# Fitting a minibinder to the helices of a plasmid mobilization protein

How can a small protein cover a long, greasy helical surface while also satisfying the charged and hydrogen-bonding groups scattered along it? That is the problem posed by this site on a plasmid mobilization protein from Chamaesiphon sp.

Target sequence, possibly a single domain: MQEVDKRSNRVTIRLTDAERSTLRGNAEKLRLDESEYVRKMLGKGEIKQIVIPKVNQDTLQELVKLQIELNRQGINFNQLVKLLHSQQQVAPEIVSGVAALATVHKQTQVIVTTCHSQLIKLHDREN

Starting minibinder, 92 residues: MFIEFYKRVKEKLKDAVDKGKSIEEIIKLIEEIINSDEYKKVVTSPEEQMLVLVTAISALNQAVMKRPLTAEDFRMMKDAKEKFLKEARSLL

In silico complex, binder last:
Amino acid sequence: MQEVDKRSNRVTIRLTDAERSTLRGNAEKLRLDESEYVRKMLGKGEIKQIVIPKVNQDTLQELVKLQIELNRQGINFNQLVKLLHSQQQVAPEIVSGVAALATVHKQTQVIVTTCHSQLIKLHDREN
Amino acid sequence: MFIEFYKRVKEKLKDAVDKGKSIEEIIKLIEEIINSDEYKKVVTSPEEQMLVLVTAISALNQAVMKRPLTAEDFRMMKDAKEKFLKEARSLL
């Protein structure tokens, strides 16, 4: 019933090579063996919970609505560019201005689609 | 609450577009919103910031569809959209 007496429990965990190296390195920096390092970390306070952000359903719905609206605008920009190219009386600056906006619009659609995909992945983890 | 704030932002921008405010006035309104104390307090997550920035871009697009614009208007819109898009991209 010595000092080890109160350490009668064993936990076995599997670690990646990177995790194993980190554990060993951290313990070595403090001149501790790995078991003592872990015990000190348990005794120092709270382990930060890995918080998977809960996806707000209202925010996700608004993102989908925005994505749909941007798609409609993309179609309208393409139609407008084609119309302006067919017009002989439109200043070239106006035609090129609208084409430049259509290009930026495609970049905007990509950003929103990327954000939506990231939120869907988070939502799937929560379920 | 973000959703209540966001709905007010959408309504304010739609109203400005519907009333025929200039592109410059709409851009200034957007800047006032995103620099406001209420925005900083209520809009905290990257996805919330993204929604507001892209909604602002969407409002400028709606203005294009509803009125004749000058070449200078197109330049101001392009510059503002690129600024907002750069900010939105940084949130990813």

All structures and binding effects here are computed, not measured. Each trial mutates the current lead, meaning the best design so far, and is compared with it. Mutations are always in the binder.

## Trial 1: M50Y

Binder M50, in helix 4, rests against target I111 and C115. How would M50Y change the interaction?

Result: It is predicted to weaken it, and M50 stays. Tyrosine keeps both contacts, reaches target L63 and V112, and hydrogen-bonds to the V112 backbone. However, binder V54 loses target L70 and T108, suggesting that the bulky ring disturbs neighboring packing.

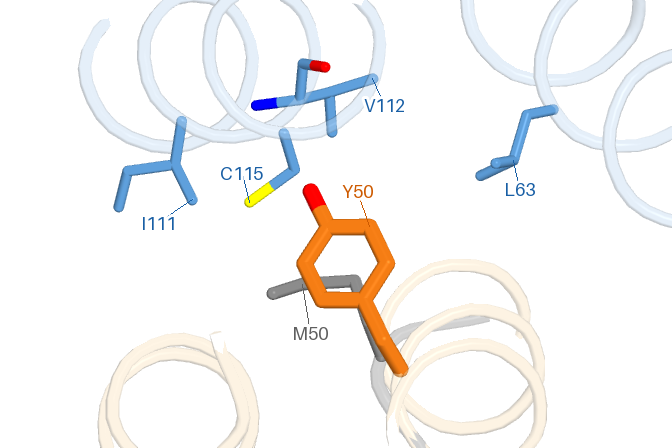
M50Y beside target L63, I111, V112 and C115, with the old side chain gray, the new one orange and target residues blue. The close-ups each come from a single predicted structure, whose polar contacts are dashed; the text goes by what most predictions agree on, which may be fewer bonds.

## Trial 2: T70S + A71G

Binder T70, in a loop, grazes target I94, while A71 in helix 5 meets target E93. Is T70S + A71G likely to strengthen binding?

Result: No, the prediction is neutral, and neither is kept. Both smaller residues only brush the target, so the alanine's contact probably contributes little.

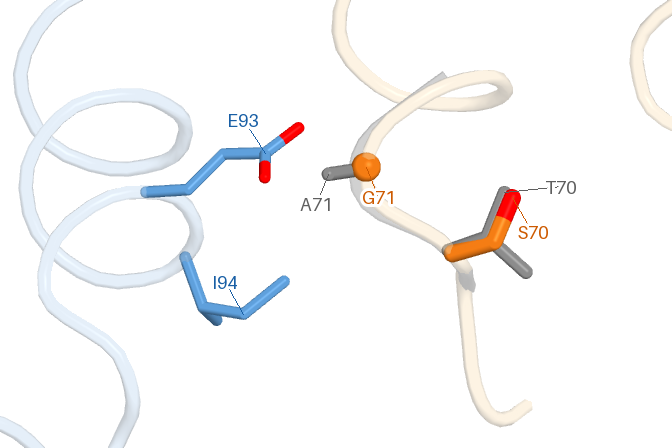
T70S + A71G near target E93 and I94.

## Trial 3: F5Y + Q62E

Binder F5 has no steady target contact, and Q62 lightly touches target E69 and Q73. Would F5Y + Q62E bind less well than the current lead?

Result: No, it is expected to bind about as well, and the lead stands. Binder Y5 stays out of contact, while E62 forms a salt bridge with target R72 and a hydrogen bond with Q73. The cost of stripping water from these groups may cancel the gain.

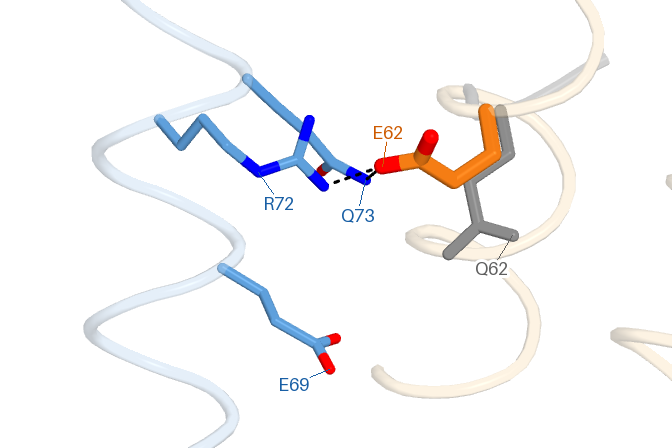
Q62E with target E69, R72 and Q73.

## Trial 4: A88G

Binder A88, in helix 5, just reaches target I111. Would A88G hurt the binder's grip?

Result: No, modelled binding holds steady, and A88 remains. Glycine also skims I111, and binder L85 picks up target V104. The alanine's methyl group seems to matter little.

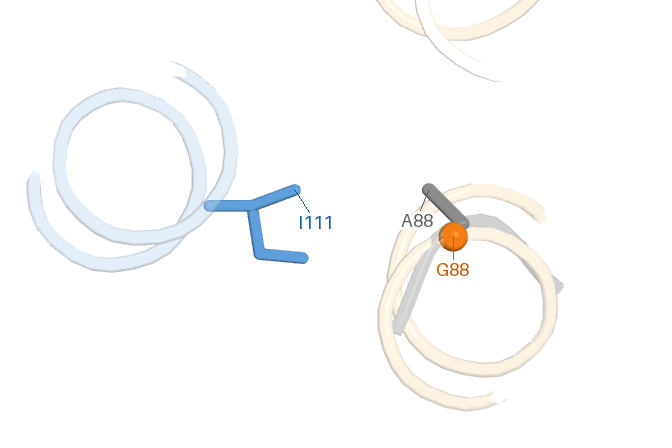
A88G next to target I111.

## Trial 5: K10F + L92N

Binder K10, in helix 1, forms a salt bridge with target E62. The binder's terminal L92 lies against target I111, T114 and C115. Does K10F + L92N sacrifice binding strength?

Result: Yes, predicted strength falls sharply, and the pair is discarded. Neither new residue holds a steady contact. Phenylalanine cannot supply the positive charge, and asparagine is a poor match for a largely nonpolar patch, so either or both could be responsible.

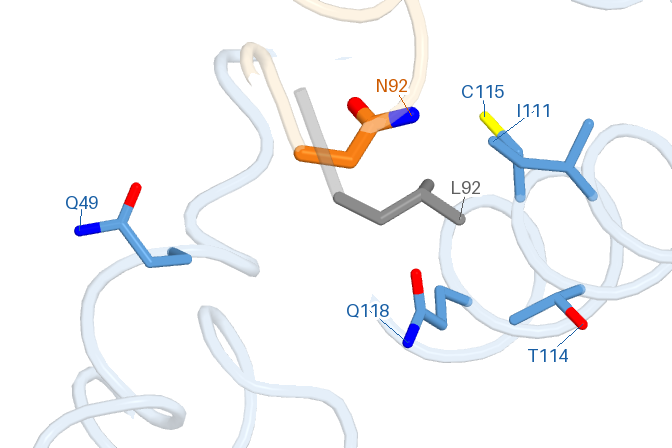
L92N with target Q49, I111, T114, C115 and Q118.

## Trial 6: F2Y + K10R

Binder F2 grazes target T59, and K10 pairs with target E62. How would F2Y + K10R change the interaction?

Result: It is computed to weaken it, so the lead is unchanged. Tyrosine still grazes T59 and arginine keeps the salt bridge, which leaves the decline unexplained by contacts.

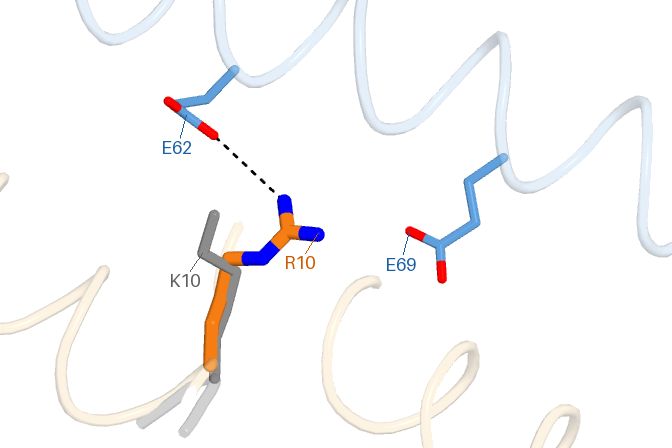
K10R with target E62 and E69.

## Trial 7: A71L

Binder A71 sits against target E93. Is A71L likely to strengthen binding?

Result: No, it is predicted to be neutral and is not adopted. Leucine touches target I94 as well as E93. Together with the glycine variant, this suggests a tolerant position where extra bulk earns little.

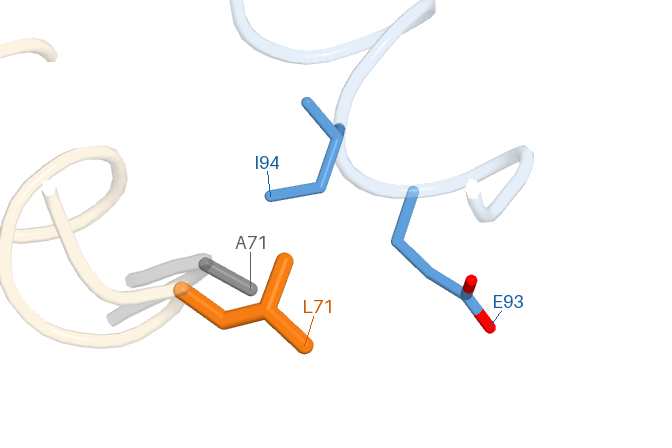
A71L beside target E93 and I94.

## Trial 8: N61L

Binder N61, in helix 4, hydrogen-bonds to target Q73 and H105 and leans on F77. Would N61L bind less well than the current lead?

Result: Yes, it is expected to bind less well, so N61 stays. Leucine contacts target F77, L101 and H105 but loses the hydrogen bonds. Added nonpolar contact probably cannot repay leaving those polar groups without their partner.

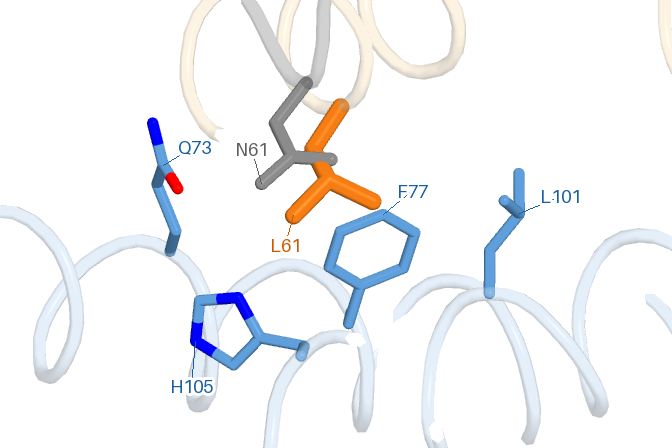
N61L among target Q73, F77, L101 and H105.

## Trial 9: M65L

Binder M65, further along helix 4, rests on target N76 and F77. Would M65L hurt the binder's grip?

Result: No, computed binding holds steady, and the lead stays as it is. Leucine keeps those contacts and adds target Q73, apparently an even trade between nonpolar side chains of similar size.

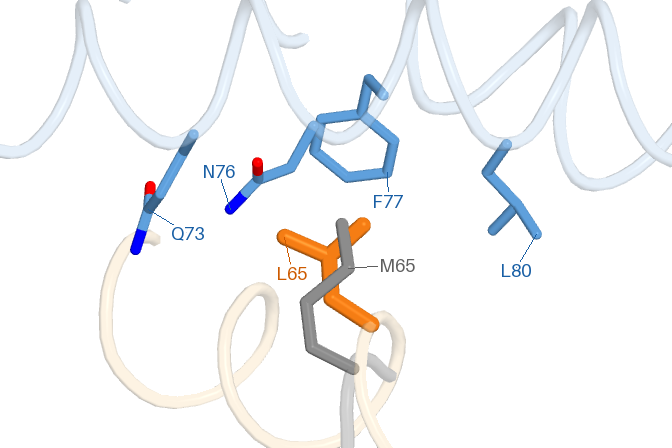
M65L with target Q73, N76, F77 and L80.

## Trial 10: M65F

Binder M65 still meets target N76 and F77. Does M65F sacrifice binding strength?

Result: No, predicted strength improves, and M65F enters the current lead. Phenylalanine touches target Q73, N76 and F77, and binder Q62 gains a hydrogen bond to target E69. Leucine reaches the same residues without benefit, and that bond also appears with the neutral A71L, so the broad aromatic ring beside F77 is the likelier cause.

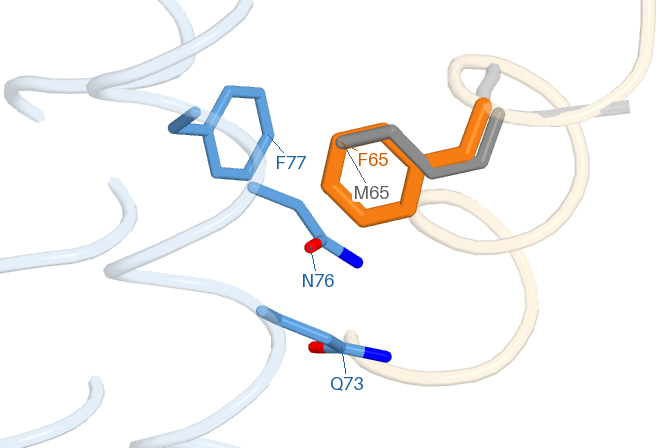
M65F against target Q73, N76 and F77.

## Trial 11: I3T + L85I

Binder I3, in helix 1, contacts target D58, and L85 in helix 5 lies across target Q107, T108 and I111. How would I3T + L85I change the interaction?

Result: It is predicted to change little, and neither is carried forward. Threonine only brushes D58, isoleucine settles on target V104 and I111, and binder A88 closes on I111. These shifts may roughly balance.

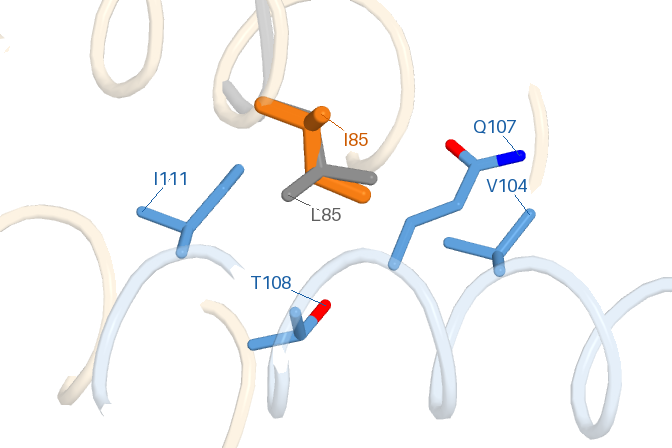
L85I with target V104, Q107, T108 and I111.

## Trial 12: L51M + M77I

In the current lead, L51 in helix 4 touches target E62 and L63, and M77 in helix 5 touches target L101. Is L51M + M77I likely to strengthen binding?

Result: Yes, modelled binding improves, and both join the current lead. Methionine adds target T59, while isoleucine keeps L101. Binder E47 gains target C115, although binder L92 loses its contacts. A longer reach at 51 or a stiffer side chain at 77 may help, but their effects cannot be separated.

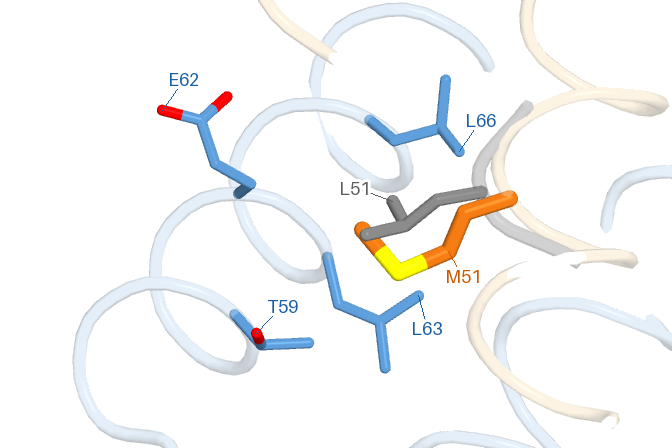
L51M with target T59, E62, L63 and L66.

## Trial 13: M50I + F74L

Binder M50 contacts target I111 and C115, while F74 in helix 5 covers target I94, V98 and L101. Would M50I + F74L bind less well than the current lead?

Result: No, it is predicted to bind better, and both are kept. Isoleucine retains C115, and leucine fits against target I94, G97 and V98. Binder A71 regains target E93, and binder L92 regains target T114 and C115. The more compact side chains may let the helices seat better, though neither mutation is tested alone.

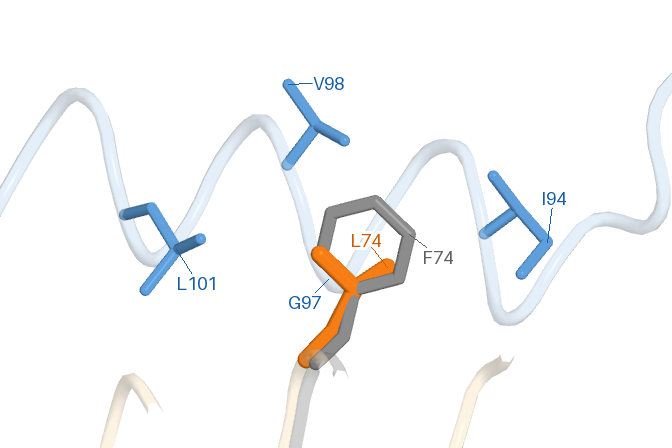
F74L with target I94, G97, V98 and L101.

## Trial 14: L69I

Binder L69, in the loop before helix 5, makes only glancing contact with target I94. Would L69I hurt the binder's grip?

Result: No, binding is expected to hold steady, and L69 remains. Isoleucine touches I94 just as lightly, which plausibly explains why this conservative swap matters little.

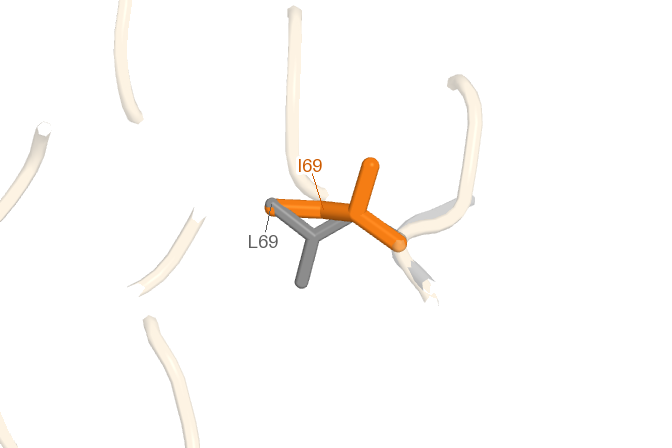
L69I, with no target residue close enough to be drawn.

## Trial 15: Q62T + L92Q

Binder Q62 hydrogen-bonds to target E69, and L92 lies on target I111, T114 and C115. Does Q62T + L92Q sacrifice binding strength?

Result: Yes, the predicted loss is large, and the pair is dropped. The variant cannot be placed reliably on the target, so its contacts are unknown. Threonine may be too short to reach E69 or may unsettle the helix, and glutamine may be too polar for the leucine's patch.

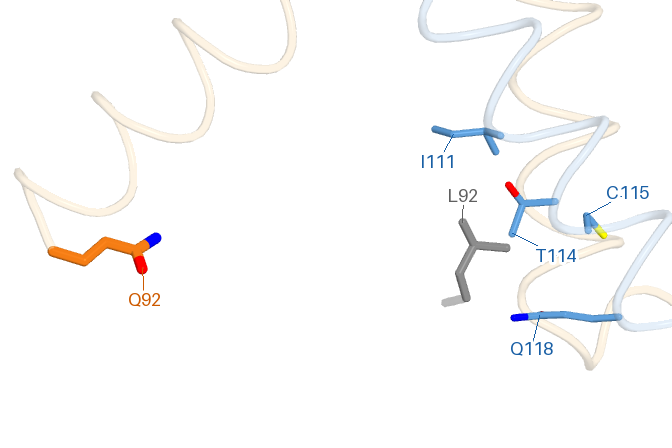
L92Q, laid onto the earlier design's pose, with target I111, T114, C115 and Q118.

## Trial 16: I77E + K81R

In helix 5, binder I77 rests on target L101 and binder K81 on target V104. How would I77E + K81R change the interaction?

Result: It is predicted to weaken it greatly, and neither is kept. No trustworthy bound arrangement emerges. Pressing a charged glutamate against a leucine is a plausible cause, but a role for the arginine cannot be excluded.

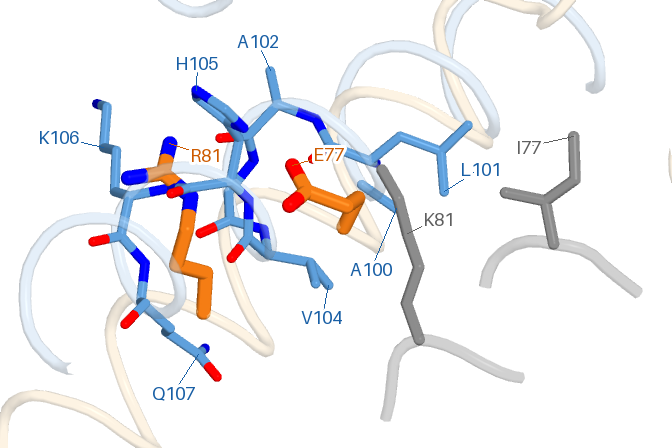
I77E + K81R, laid onto the earlier design's pose, along target residues A100 to Q107.

## The design with M50I + L51M + M65F + F74L + M77I

The best design overall carries these five mutations. It is predicted to bind far better than the start, and its interface is modelled with confidence.

Final sequence: MFIEFYKRVKEKLKDAVDKGKSIEEIIKLIEEIINSDEYKKVVTSPEEQIMVLVTAISALNQAVFKRPLTAEDLRMIKDAKEKFLKEARSLL

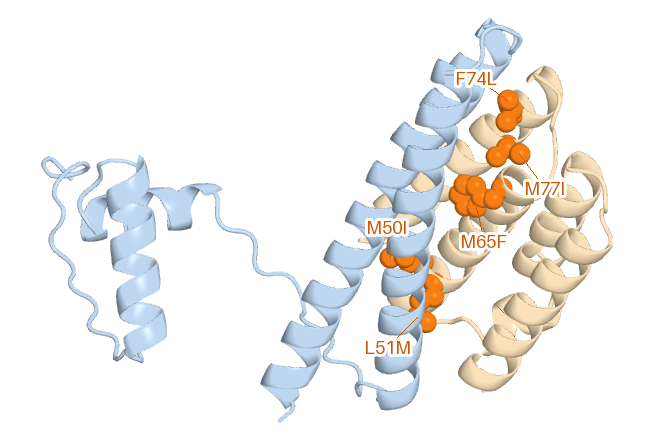
The whole final complex, with the target pale blue, the binder pale orange and side chains that differ from the start as orange spheres.

## What does this target want from a binder?

The predictions favor a nonpolar face along binder helices 4 and 5. In helix 4, I50, M51, V54 and I57 cover the target surface around L63, L66, T108 and C115, and an aromatic ring at binder position 65 suits target F77. In helix 5, aliphatic L74 and I77 meet target I94, V98 and L101. The gains at positions 50, 51, 74 and 77 come in pairs, so individual credit is uncertain.

They also favor keeping polar partners for polar groups: binder S58 and N61 at target Q73, N61 at target H105, and binder K10 at target E62. Binder positions 71 and 88 appear tolerant of the changes tried.

The predictions argue against tyrosine at binder position 50 and leucine at 61. With less certainty, since the evidence comes from paired mutations, they discourage a charge at 77, replacing K10, and a polar amide at 92, although one improved design does without L92's contacts. Overall, matching shape and polarity appears to count for more than touching additional target residues.